The binder, a 71-residue minibinder, covers a patch of a NIPSNAP protein from Burkholderiales where helices, loops and strands meet. This surface offers a cluster of arginines, a stretch of nonpolar and aromatic side chains, and an acidic loop.

Target sequence: MAMQDSKSRFVLLQMRTASAAALRIDADVRAFCAGNDAALALYRAALSLDGSQAYVYLKSHAAEAPDGDAIAAAFQAQCDWASEVRASPLEPMLDIAGASTGERSRFHYVVETDPETGWLDEISRWYDTEHMPGLAAVPGCVRAMRFLNRGAGPLSLACYDLLREDVLGSPPWLAVRATAWSGIARPHFTNTKRTMFRVVAEADEDARHGPPS

Starting binder sequence: EDVSFENFDDDDFFEVSVAAEVYARRILAGRATPEERRLHRAYARRLREYAEENGLADELDEDFEALLAVR

Predicted complex (target, then binder):
């Protein structure tokens, strides 16, 4: 039964990074993935703009669910610029092609939150039917993906691949955020983190998924 | 301008700040378009207003204040 779903498993590595990470993360992440008998493939590595943290997205192709603690320990042992490495399974919930589909995104914007008790379904509907489709349609958004973080959290992980930093906060971006439903949903976010990352490594397009839908 | 500031909250403050900083750095580099200059003025005004309305004026750091003041 577990064998049917191996190709859909994402693992997120979250970590704190020393200043050396900016120069080393591309090569070291690729070397880490190469050493794993092709059981883990790089999807994307992203470094926060201040250089203090990194998110590394991996895809597991193994028949069994990956051992997050073992992955995190191996990564930390191999990459001395990384600390407090945590590995979390991600459950994919949404994947939308953006207005700038086909261009190479340079930035990865992530909104993480724990929906207030009783609000997960409402927030998920708002994300999936109005908010993320609306933001994906903003010029400069390449792709929008949403996951549930089944490990370290926060639970909700909404990701936007952007051509430029200033797609965030652009007039059309703000217009999507100003809707009535957004005013209902956002007050029920808790433990919210917003992080702009620079993309520092990613798999070739064929290895990731093929073209976005 | 044509910017919506309805339901402006702490999250909008963060996102508008990111854009305003980008515009300010382009102005300083001599690379801002006329629209980017106009947006910077509108964003800087709204960010200052929000900070005052919410008792945050003392929490803005000096470098950020300087970026909002760019012309």

The binder's first helix makes most of the contacts. Acidic residues in and just before it face the target's R177, R186 and R194, while its later turns lie against the target's L168, L174, E165 and D166. The second helix reaches the target's G169, P171 and L174. However plausible, the structures and binding effects described here are computed predictions, not measurements.

What happens when the starting binder takes V to L at position 22 and L to M at position 39?

Prediction: The mutant comes out far behind the starting design. L22, in the first helix, still rests against the target's E165 and D166, and M39, in the second, still meets its P171. Elsewhere, the binder's E15 loses its salt bridge to the target's R194. Longer side chains may shift how the binder sits, but neither swap can be blamed alone.

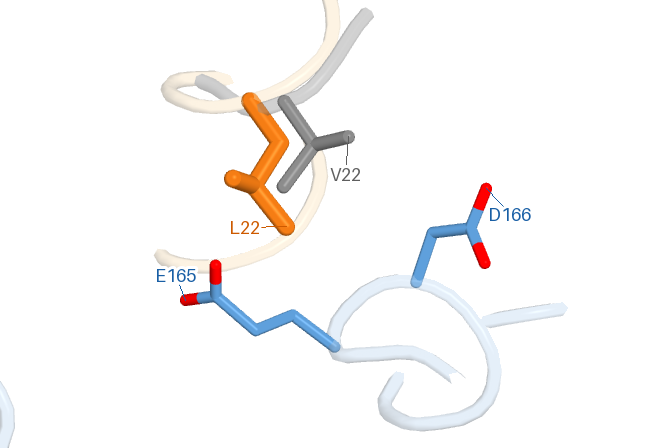
V to L at position 22 beside the target's E165 and D166, with the old side chain gray, the new one orange and target residues blue. Only one of the repeated predictions is pictured each time, with dashes for its possible hydrogen bonds; some don't hold up in repeat predictions, and the text doesn't count them.

How does E to K at position 15, in the first helix, fare?

Prediction: The effect is strongly negative. E15 hydrogen-bonds to the target's Y109 and W173, lies against its L168, and forms salt bridges with its R177 and R194. With lysine, the binder cannot be placed reliably on the target, probably because a positive charge now faces arginines and the carboxylate that accepted the hydrogen bonds is gone.

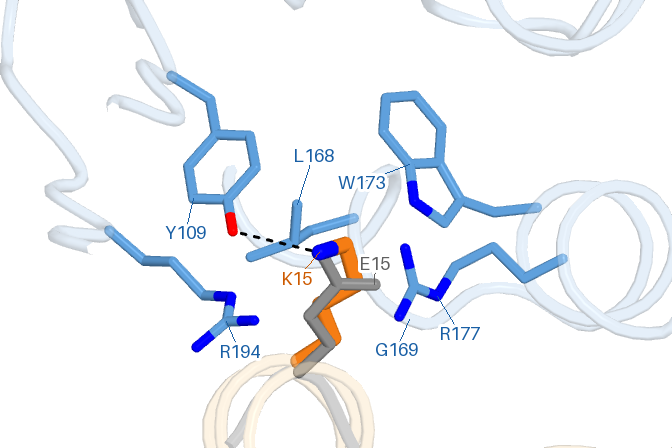
E to K at position 15, with the target's Y109, L168, G169, W173, R177 and R194.

What does V to I at position 18, one turn farther along, do?

Prediction: It comes out about level with the starting design, so valine stays. Valine touches the target's L168, and isoleucine reaches its E165 as well, but the added contact brings no clear predicted benefit.

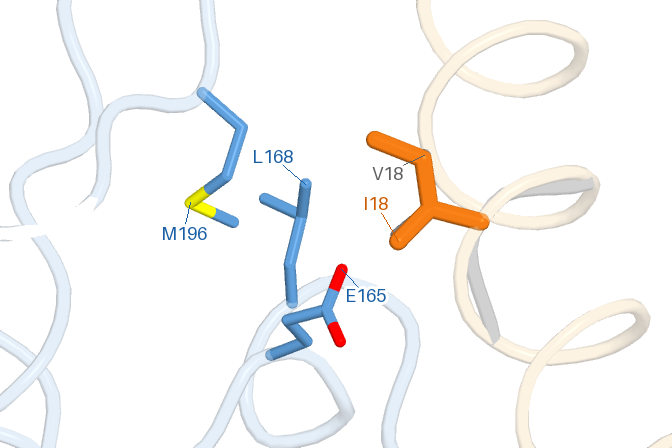
V to I at position 18, with the target's E165, L168 and M196.

What follows from L to I at position 60 together with F to L at position 64?

Prediction: This mutant comes out ahead and becomes the best design so far, carrying both swaps forward. Position 60 lies in a binder loop and position 64 in the third helix. Neither is in lasting contact with the target before or after, so contacts do not explain the gain. The binder's own packing may improve, through either swap or both.

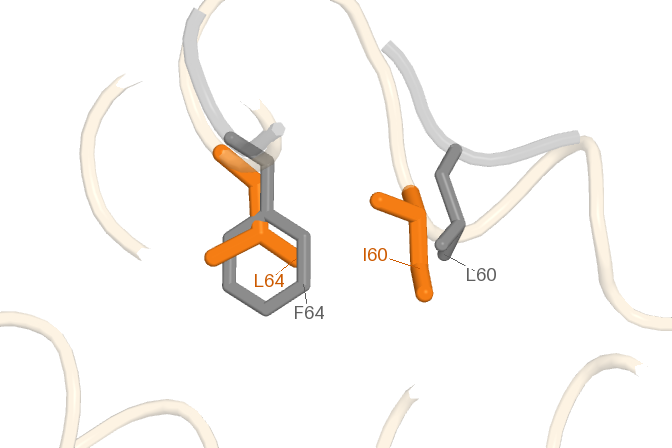
L to I at position 60 and F to L at position 64, with no target residue near enough to draw.

How does the design respond to S to N at position 4, in its opening loop?

Prediction: The effect is roughly neutral, and serine is retained. Serine only grazes the target's L174 and A178, whereas asparagine settles against A178. That closer touch appears to add little.

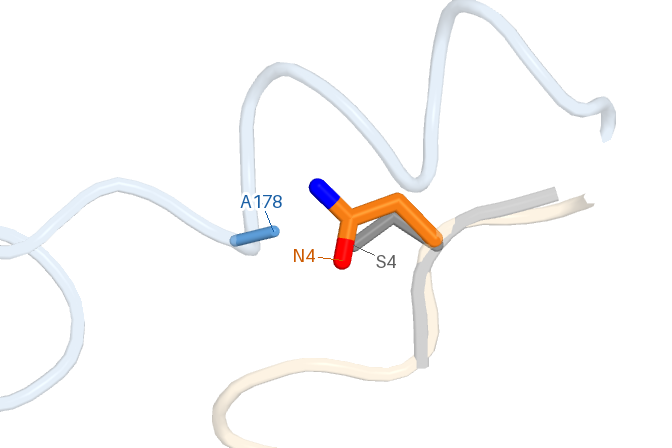
S to N at position 4, beside the target's A178.

What if that loop takes F to Q at position 5 and D to Y at position 9?

Prediction: The mutant falls far behind the best design so far, with no dependable bound arrangement. Before the swaps, F5 brushes the target's L174, and D9 forms salt bridges with its R177 and R186. Replacing that charge with a bulky ring is a plausible cause, though the loss of phenylalanine may also matter.

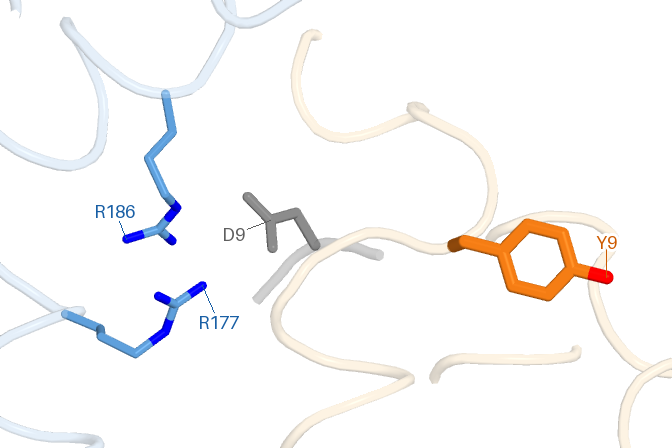
D to Y at position 9, with the mutant laid onto the earlier design's pose beside the target's R177 and R186.

What does V to I at position 18 do with the binder's I60 and L64 in place?

Prediction: Again it makes little difference and is not kept. Here valine already touches the target's E165 and L168, and isoleucine does the same. Either branched, nonpolar side chain seems to suit the site.

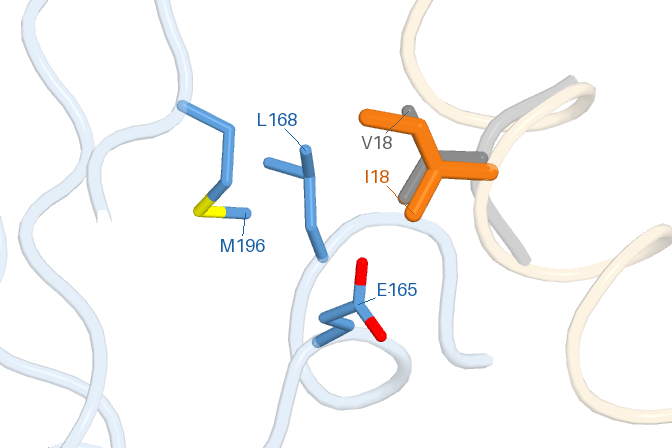
V to I at position 18, shown against the target's E165, L168 and M196.

Where does L to E at position 39, in the second helix, leave the design?

Prediction: It comes out far behind. Glutamate lies against the target's P171 just as leucine does, and the binder's E36 is no longer close to the like-charged D166 of the target. Any relief from that repulsion is apparently outweighed, perhaps because a charged group is a poor partner for proline's nonpolar ring.

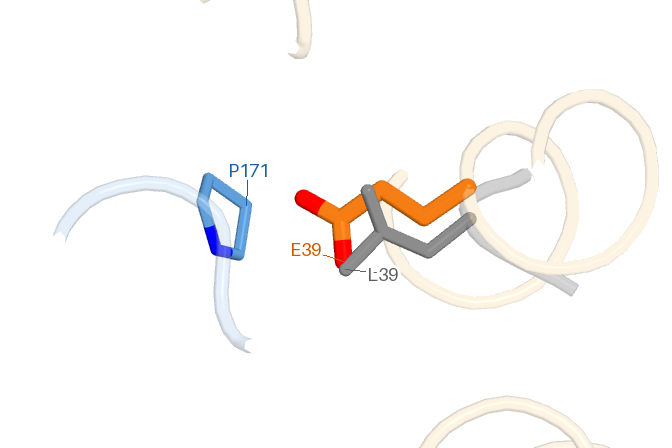
L to E at position 39, beside the target's P171.

What comes of pairing D to K at position 11 with Y to S at position 43?

Prediction: The effect is large and negative, and the binder's placement becomes uncertain. D11, in the first helix, forms a salt bridge with the target's R194. Y43, in the second, hydrogen-bonds to the backbone of the target's G169 and leans on its L174. Lysine would probably repel the arginine, and serine is probably too short to stand in for tyrosine, but their shares of the loss are unknown.

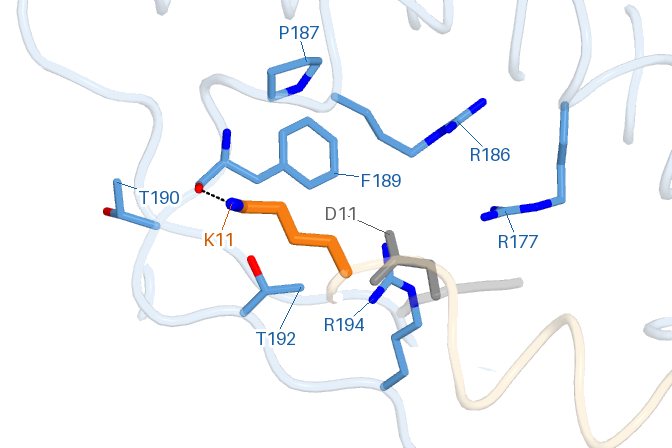
D to K at position 11, with the target's R177, R186, F189, T192 and R194 among the residues drawn.

How does D to E at position 63, in the third helix, compare?

Prediction: The mutant comes out about even with the best design so far, which keeps aspartate. Neither residue holds a contact with the target, and the charge is unchanged.

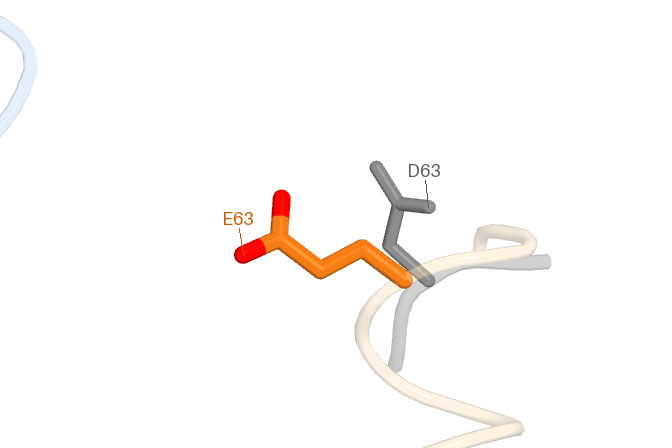
D to E at position 63, with no target residue close enough to show.

What is the effect of D to A at position 12, in the first helix?

Prediction: The effect is positive, and this mutant becomes the best design so far. Aspartate forms salt bridges with the target's R177 and R186, while alanine simply rests against R177. Its neighbours change partners too: the target's R186 now pairs with the binder's D11 instead of D9. The binder's N7 gives up hydrogen bonds to the target's A178 and R186 and gains one from its own backbone to R177. A small, neutral residue may let this crowded acidic stretch settle better around the arginines.

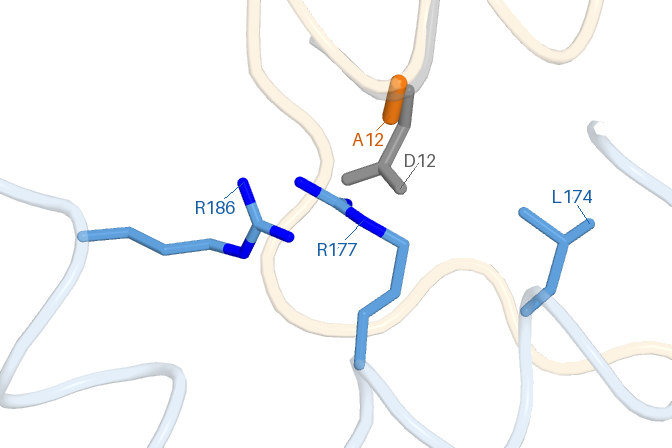
D to A at position 12, with the target's L174, R177 and R186.

What happens with A to D at position 12 and L to F at position 64, both returns to starting residues?

Prediction: The mutant lands far behind, so A12 and L64 stay. D12 regains its salt bridges to the target's R177 and R186, and the binder's D9 pairs with R186 again, but its N7 loses its hydrogen bonding to R177. F64 makes no lasting contact with the target. The result agrees with a preference for alanine at position 12, although position 64 may contribute.

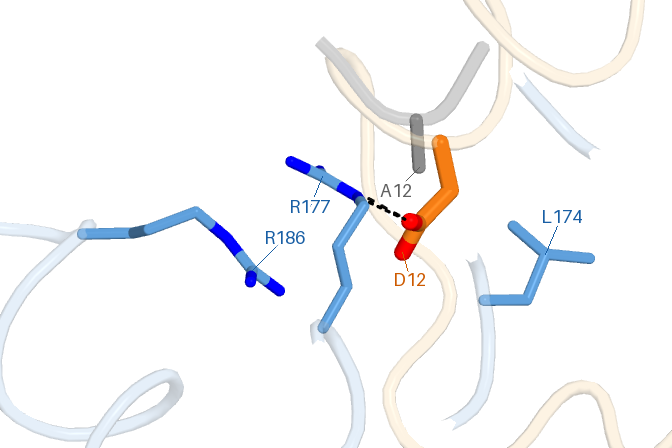
A to D at position 12, with the target's L174, R177 and R186.

How does S to M at position 4 fare alongside E to K at position 15?

Prediction: The effect is strongly negative, and no reliable binding position emerges. S4 only skims the target's L174 and A178, whereas E15 hydrogen-bonds to its Y109 and W173 and pairs with its R177. Lysine at position 15 was very costly alone in the starting design, making it the likelier cause. The methionine's effect is unknown.

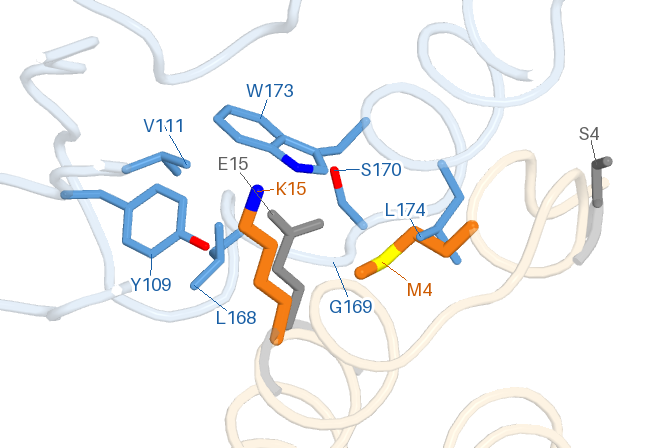
E to K at position 15 and S to M at position 4, laid onto the earlier design's pose, with target residues including Y109, L168, W173 and L174.

What does E to D at position 6, in the opening loop, change?

Prediction: The effect is close to neutral, and glutamate remains. Both residues lie against the target's A178, a contact that seems not to need the longer side chain.

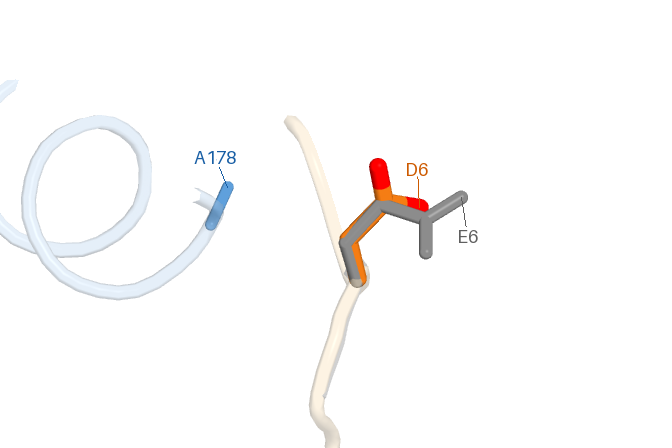
E to D at position 6, beside the target's A178.

Where does V to T at position 22, in the first helix, come out?

Prediction: It is about level with the best design so far and is not adopted. Valine touches the target's E165 and D166, while threonine keeps only D166. Their similar size and branching may explain why the swap is tolerated.

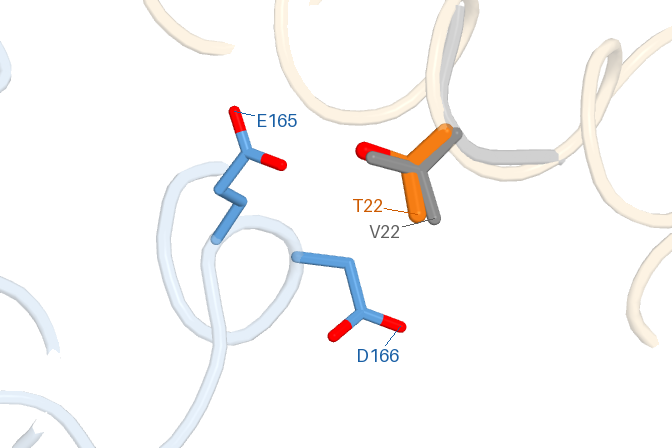
V to T at position 22, with the target's E165 and D166.

What results from A to V at position 12 with R to I at position 26, both in the first helix?

Prediction: This mutant comes out far behind. Where alanine rests on the target's R177, valine makes only glancing contact with R177 and R186, and the binder's N7 loses its backbone hydrogen bond to R177. Isoleucine touches the target's E165 and removes a positive charge near its R164, but forfeits arginine's salt bridge to its D166. The binder's V3 and E6 also lose touch with the target's P171 and A178, respectively. Extra bulk at position 12, the missing salt bridge, or both could be responsible.

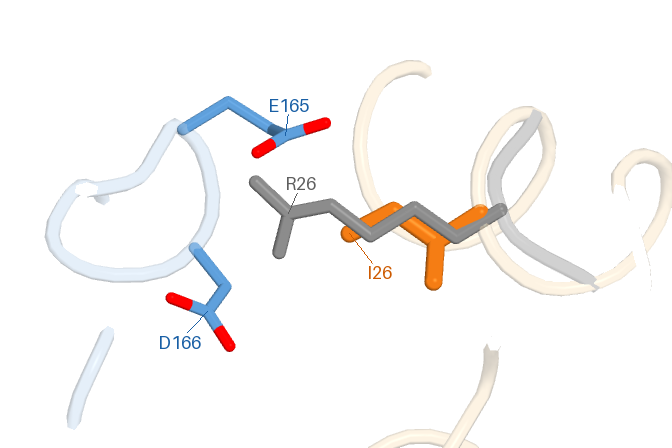
R to I at position 26, with the old binder laid onto the new pose beside the target's E165 and D166.

The best design overall carries D to A at position 12, L to I at position 60 and F to L at position 64. It comes out far ahead of the start in the prediction, and its interface is modelled with confidence.

Final binder sequence: EDVSFENFDDDAFFEVSVAAEVYARRILAGRATPEERRLHRAYARRLREYAEENGLADEIDEDLEALLAVR

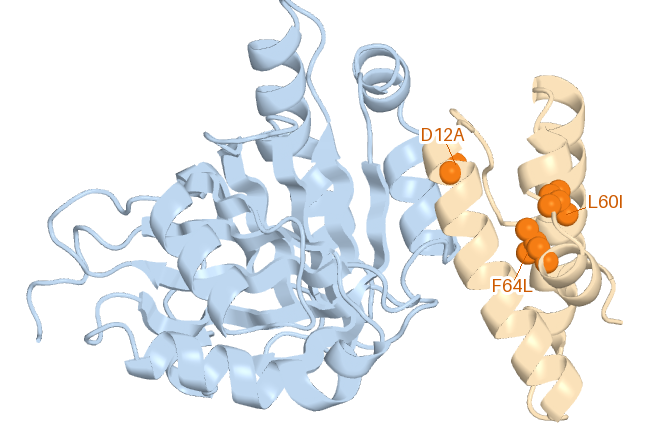
The whole final complex, with the target pale blue, the binder pale orange and the side chains that differ from the start as orange spheres.

For this target, the predictions favor carefully placed acidic side chains. Glutamate at binder position 15 has the clearest support, engaging the target's Y109, W173 and R177. Aspartates at positions 9 and 11 also meet the arginine cluster, though each is changed only alongside another swap. At position 12, small, neutral alanine is preferred to a further aspartate.

Around these charges, the favored binder sets nonpolar F14, V16, V18 and L39 against the target's Y109, L168, L174 and P171. Its Y43 hydrogen-bonds to the target's backbone, and its R26 pairs with the target's D166. Position 18 accepts valine or isoleucine, and position 22 valine or threonine. Away from the interface, the binder's I60 and L64 are favored as a pair.

The predictions argue against lysine at position 15 and glutamate at position 39. Less certainly, they discourage enlarging residues 12 or 22, removing the charge pairs at positions 9, 11 or 26, and shortening residue 43.